The target is a chemotaxis protein from Burkholderiaceae.

Target sequence: MNQLLLDDISDELFGGSLNYCVFLKVCTVALTEPTQTADIVSAALGKGVIAIDFVEKGVESVIETVKSSLLYAGDHAAGPSKEAIESDVLAGMLEKLVSDLRLTISQTIKVEAFTLEEGHPFYPVFWDFAFLFRAASKATIFIGASSD

Starting minibinder: MSRQEIINIKQEELIKAIEKLKKTVKSPRKKRSLEFVLKYLEWYKKYNNEIGLLDFMNYLKKVMKYPFLPQGIVPDLTKEVIDVIEQLIEIAQ

In silico complex, binder last:
Amino acid sequence: MNQLLLDDISDELFGGSLNYCVFLKVCTVALTEPTQTADIVSAALGKGVIAIDFVEKGVESVIETVKSSLLYAGDHAAGPSKEAIESDVLAGMLEKLVSDLRLTISQTIKVEAFTLEEGHPFYPVFWDFAFLFRAASKATIFIGASSD
Amino acid sequence: MSRQEIINIKQEELIKAIEKLKKTVKSPRKKRSLEFVLKYLEWYKKYNNEIGLLDFMNYLKKVMKYPFLPQGIVPDLTKEVIDVIEQLIEIAQ
């Protein structure tokens, strides 16, 4: 997974939108010796961030959550443009993101969803997700949110 | 001066610039958006969270790039505020 694709997806959803913006972040943290979950979160998101409610998830659950969030249609007061949601460009980027997620998760030992209780880098309004993909020598934090 | 000390000074400059801007804004919605920006900036300063600060500054720069779009959080930013945001991004990278 790479941040450039996430930035491109965010930009595509931002163009022509009304009271709607998308934040997408991926961060990989090297794991040395026993690394506590809190240390992984702090390395990825900074000091003071509190993550809670870790729940193990399957690959299909992750993909469904990410796709349903990024395809959020909104309404006349807030949301992405119809052109963006229906564009072949966005569809292609989402297919690439899904492929990257499958590859990343296939290389992980444990996949968890979690909630940011404190210190979210964005203020979610319409949807958000947070995932921790843990492998033997690295962990990946993948966060998405949308706001007005 | 250390990198962290420089970031702290620029955060104070940004907070003060946004407080000044908030006093001139008449729209309740825009005023509330500036209050949220201040709340986030105070939080990053309190915890010394440079990663979150950089993520938030890049978000603000992105919304400034699209002036045609209605933005809930970033109304008419002054040049003073914009300049400090860009300086913070350069320093925090």

All structures and binding outcomes here are computed predictions, not laboratory measurements.

## Trial 1: Y44E

Y44E, in the binder's second helix, is predicted to weaken binding severely and is dropped. The tyrosine only grazes target P121, yet with glutamate the binder cannot be placed reliably. So slight a contact hardly explains the loss; the new negative charge may be the problem.

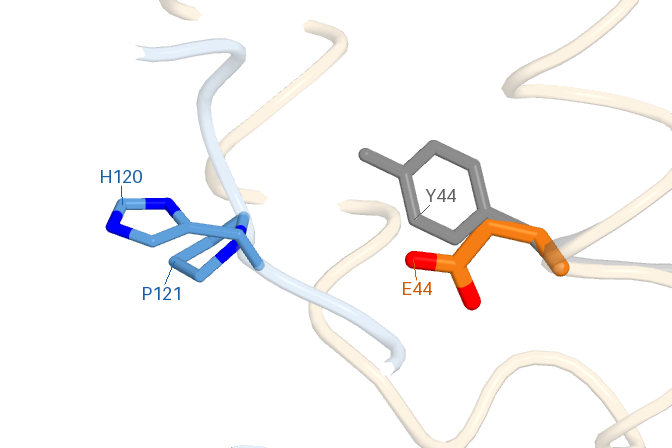
Y44E laid onto the earlier pose near target H120 and P121, with the old side chain gray, the new one orange and target residues blue. Dashes in these pictures mark polar contacts in a single prediction; a bond that most other predictions lack is treated as absent in the text.

## Trial 2: W43N and D55A

Together, W43N in helix 2 and D55A in helix 3 have a strongly negative predicted effect, so the starting design remains the current lead. Binder W43 lies against target G48, V49 and G119 and hydrogen-bonds to E118. Binder D55 touches target F23 and forms a salt bridge with K25. Without the large ring and the charge pair, no dependable pose emerges, though either mutation could be responsible.

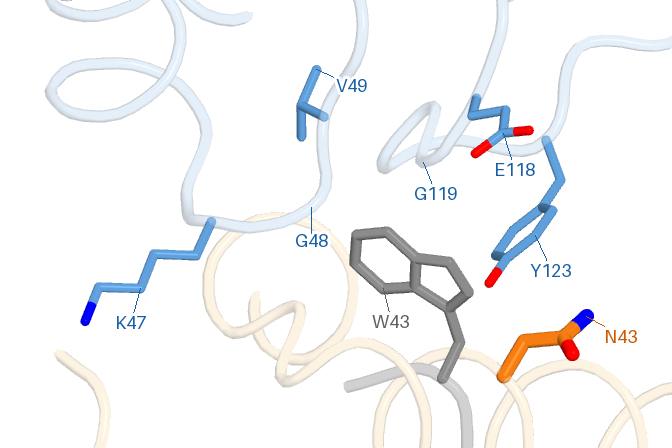
W43N beside target K47, G48, V49, E118, G119 and Y123.

## Trial 3: F36H

F36H, in helix 2, is predicted to strengthen binding and enters the current lead. Neither phenylalanine nor the more polar histidine holds a steady target contact. Elsewhere, binder I73 comes to rest on target D148, but the contacts offer no clear explanation.

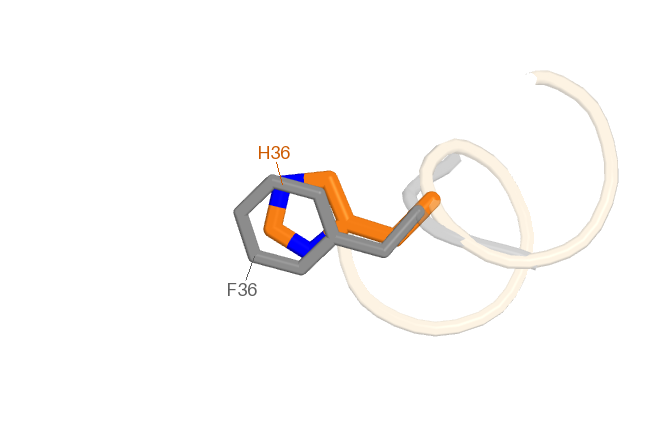
F36H, with no target residue near enough to draw.

## Trial 4: S33K and Y44L

With S33K and Y44L in helix 2, the variant outperforms the current lead in silico, and both mutations are kept. Where serine had no lasting contact, the longer, positive lysine reaches target Y123 and forms a salt bridge with D148. Leucine gives up the tyrosine's faint touch on target H120 and P121, while binder Y40 moves from target Y123 to G119, H120 and P121. The gain cannot be assigned to either mutation alone.

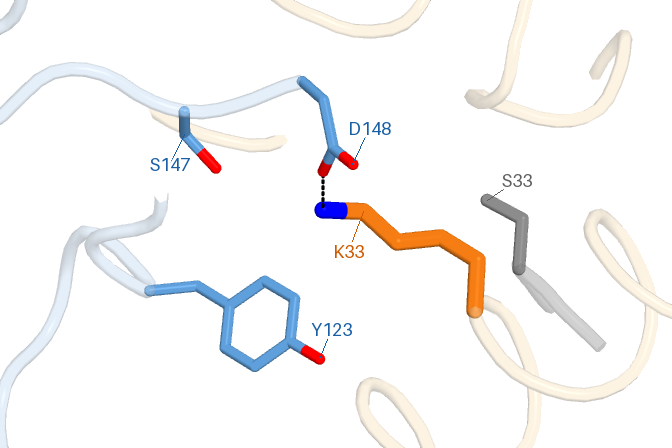
S33K beside target Y123, S147 and D148.

## Trial 5: K65Y and G72Q

Combining K65Y in helix 3 with G72Q in a loop is predicted to weaken binding greatly, and neither is kept. Position 65 has no stable target contact before or after. Glutamine meets target F14 and hydrogen-bonds to S17, where glycine merely brushed N19. The pose also shifts: binder H36 gains hydrogen bonds to target S147 and D148, while binder K33 loses its salt bridge and Y40 leaves target G119 and H120. The rearrangement may cost more than the new bonds return.

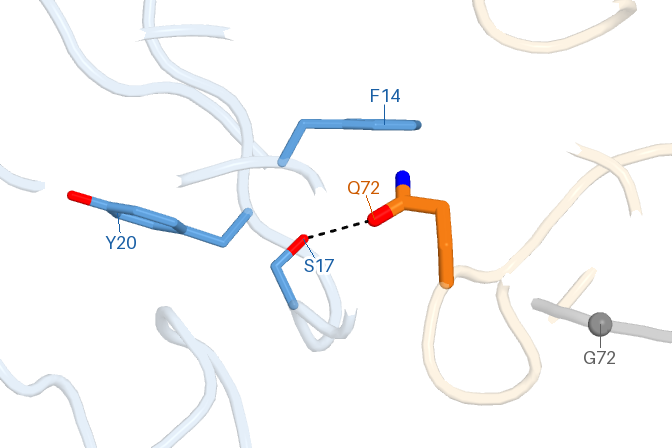
G72Q near target F14, S17 and Y20, with the old binder laid onto the new pose.

## Trial 6: K33I and P67K

K33I in helix 2 and P67K in helix 3 leave predicted binding about the same, and the current lead stands. Isoleucine loses the contact with target Y123 and cannot form a salt bridge with D148. The new lysine skims target N19, Y20 and C21, where proline had no steady contact. The salt bridge seems dispensable, unless the mutations offset each other.

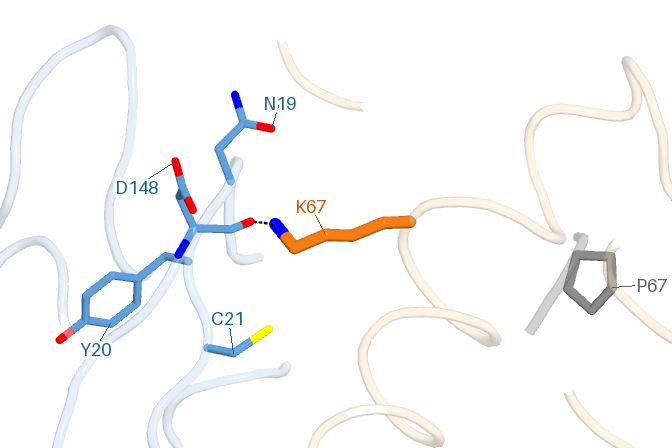
P67K near target N19, Y20, C21 and D148, with the old binder laid onto the new pose.

## Trial 7: I51F

The predicted effect of I51F, in helix 3, is negative, so isoleucine stays. Both side chains sit against target L45 and G46, and binder Q71 gains contact with target F14. The contacts do not reveal the cause, but a bulky, rigid ring may fit this spot less well.

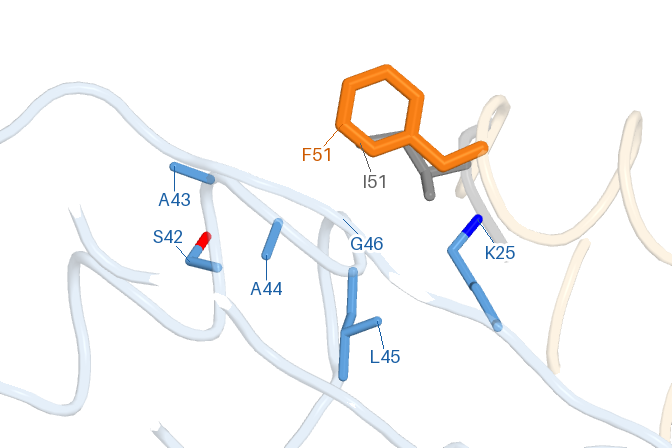
I51F beside target K25 and S42 through G46.

## Trial 8: Y59F

Y59F, in helix 3, performs on a par with the current lead in silico and is not adopted. Tyrosine contacts target F23, F122 and Y123 and hydrogen-bonds to S147, whereas phenylalanine settles against C21 and F122. The hydroxyl appears to add little as long as a ring covers this hydrophobic patch.

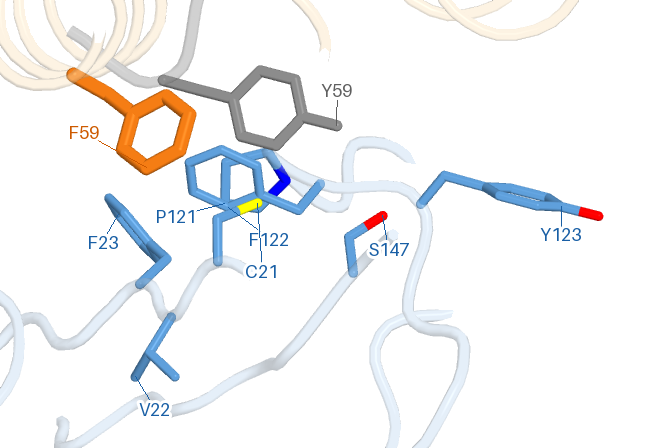
Y59F among target C21, V22, F23, P121, F122, Y123 and S147.

## Trial 9: H36F

Restoring phenylalanine in helix 2 with H36F has a neutral predicted effect, and histidine stays. Either ring now leans on target Y123, and binder Y47 adds a contact with target K47. Histidine's advantage in trial 3 does not recur, suggesting that a mutation's value depends on the surrounding sequence.

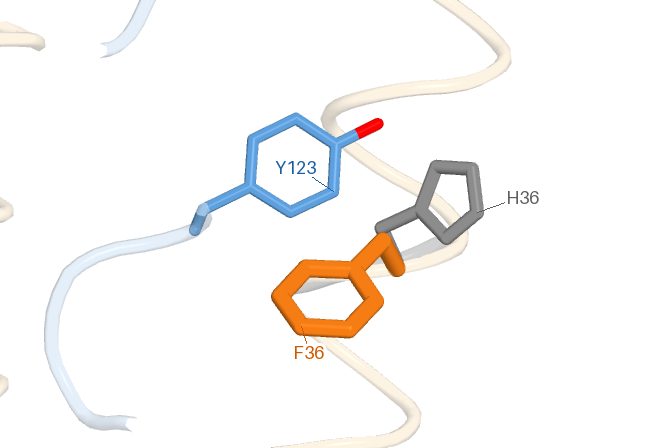
H36F beside target Y123.

## Trial 10: I51V

I51V makes little difference to predicted binding and is set aside. Valine preserves this helix 3 contact with target L45 and G46. It is branched and hydrophobic like isoleucine, and apparently large enough despite having one carbon fewer.

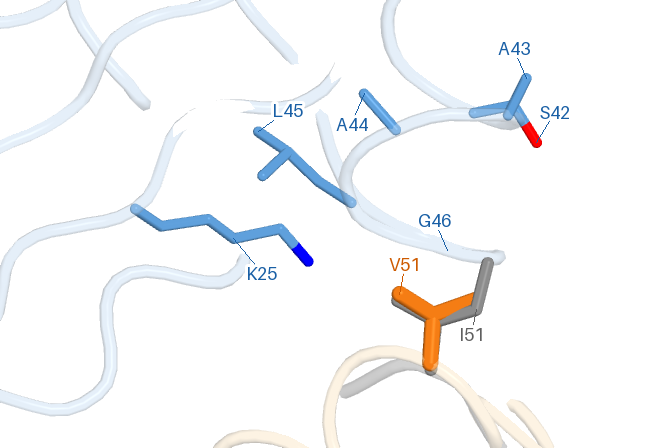
I51V beside target K25 and S42 through G46.

## Trial 11: K62Y

In silico, the helix 3 mutation K62Y roughly matches the current lead, which is retained. Lysine hydrogen-bonds to target S10, pairs with the charge of D11, and lies along F14 and F23. Tyrosine keeps both phenylalanine contacts and hydrogen-bonds to target D11. A nonpolar body with a polar tip may be what serves here, with or without a charge.

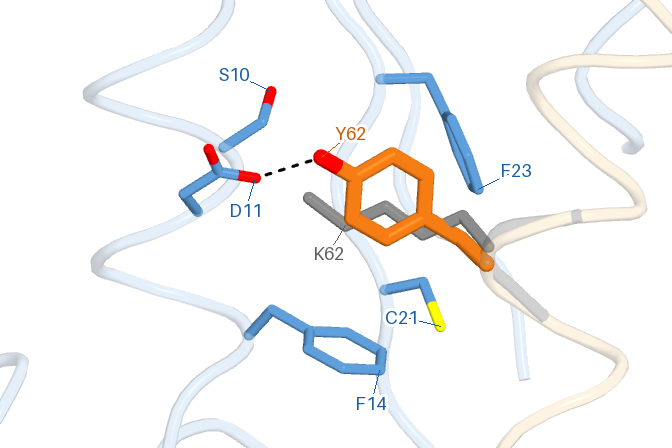
K62Y among target S10, D11, F14, C21 and F23.

## Trial 12: I51E

I51E underperforms in silico and is discarded. From helix 3, glutamate still reaches target G46 but loses L45. A carboxylate is probably a poor partner for that leucine, since shielding a charge from water is costly.

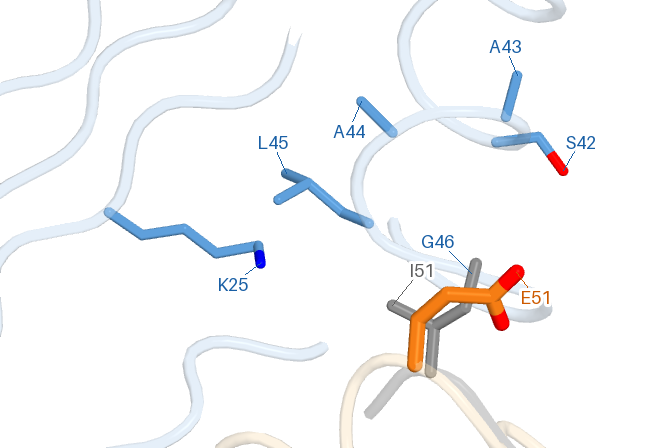
I51E beside target K25 and S42 through G46.

## Trial 13: H36Y

Predicted binding holds steady with H36Y, so the current lead keeps histidine. Tyrosine rests on target Y123, as histidine and phenylalanine do. In this background, the helix 2 position seems indifferent to which of these rings it carries.

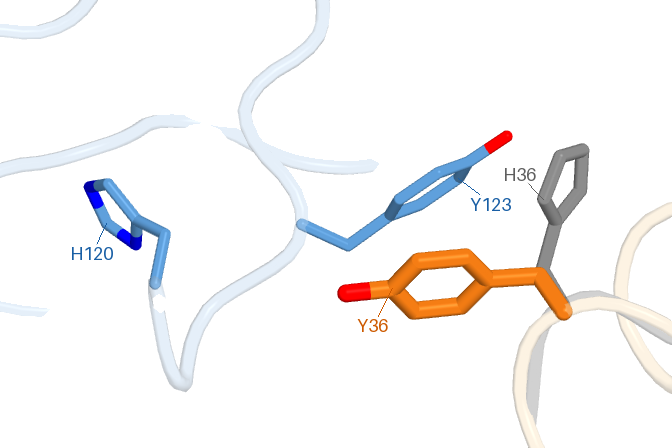
H36Y beside target H120 and Y123.

## Trial 14: K33H

K33H, in helix 2, is predicted neither to strengthen nor to weaken binding appreciably, and is not carried forward. Histidine stays against target Y123 and replaces the salt bridge to D148 with a hydrogen bond, while binder Y47 picks up target K47. As in trial 6, a full positive charge looks unnecessary.

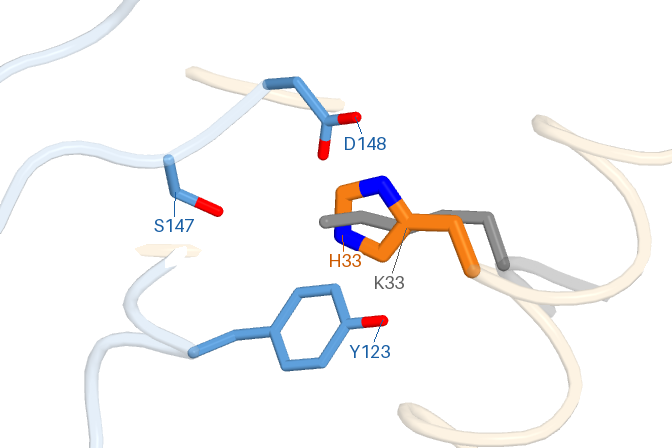
K33H beside target Y123, S147 and D148.

## Trial 15: P70K

For P70K, at the end of helix 3, the predicted effect is positive, and the variant becomes the current lead. Neither residue steadily touches the target. Elsewhere, binder K30 gains a hydrogen bond to target N19, and binder K39 meets target Y123. Binder K33 reaches target C21 but loses its salt bridge, and binder Y40 leaves target G119. Proline restricts the backbone, so replacing it may help indirectly by letting the helices settle differently.

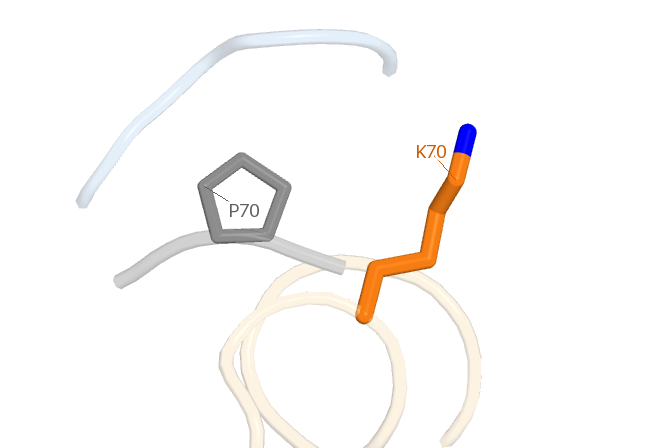
P70K, with the old binder laid onto the new pose and no target residue near enough to draw.

## Trial 16: Y59T

Y59T, in helix 3, underperforms the current lead by a wide margin in silico and is rejected. Tyrosine spans target F14, C21, V22, F23 and F122, while the short threonine reaches only F122. The contacts just gained by binder K30, K33 and K39 also vanish. Since phenylalanine is tolerated in trial 8, losing the ring's broad hydrophobic surface is the likely cause.

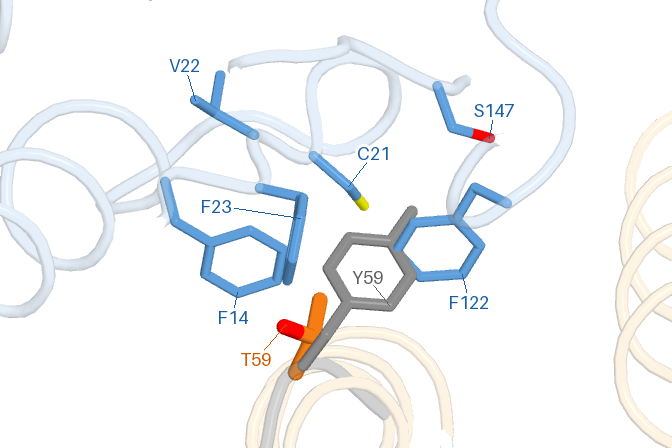
Y59T among target F14, C21, V22, F23, F122 and S147.

## The final design

The best design overall carries S33K, F36H, Y44L and P70K, and is predicted to bind far more strongly than the start.

Final sequence: MSRQEIINIKQEELIKAIEKLKKTVKSPRKKRKLEHVLKYLEWLKKYNNEIGLLDFMNYLKKVMKYPFLKQGIVPDLTKEVIDVIEQLIEIAQ

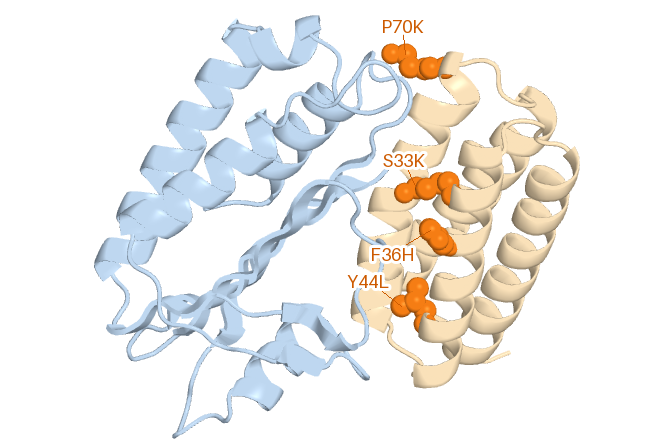
The whole final complex, with the target pale blue, the binder pale orange and side chains that differ from the start as orange spheres.

## What this target wants from a binder

The predictions favor an aromatic ring at binder position 59, tyrosine or phenylalanine, over the hydrophobic patch around target F122. At binder position 51 they favor a branched aliphatic residue, isoleucine or valine, against target L45 and G46. They also support keeping binder W43, on target G48, V49 and E118, and binder D55, paired with target K25, although these were only changed together.

Other binder positions are more permissive. Position 62 accepts lysine or tyrosine, 33 accepts lysine or histidine, and 36 accepts histidine, phenylalanine or tyrosine once K33 and L44 are present. Lysine is preferred to proline at 70, apparently through an indirect effect.

The predictions argue against glutamate at binder positions 44 and 51, phenylalanine at 51, threonine at 59, and the pairs W43N with D55A and K65Y with G72Q. Overall, they appear to favor well-fitted hydrophobic contacts over extra hydrogen bonds.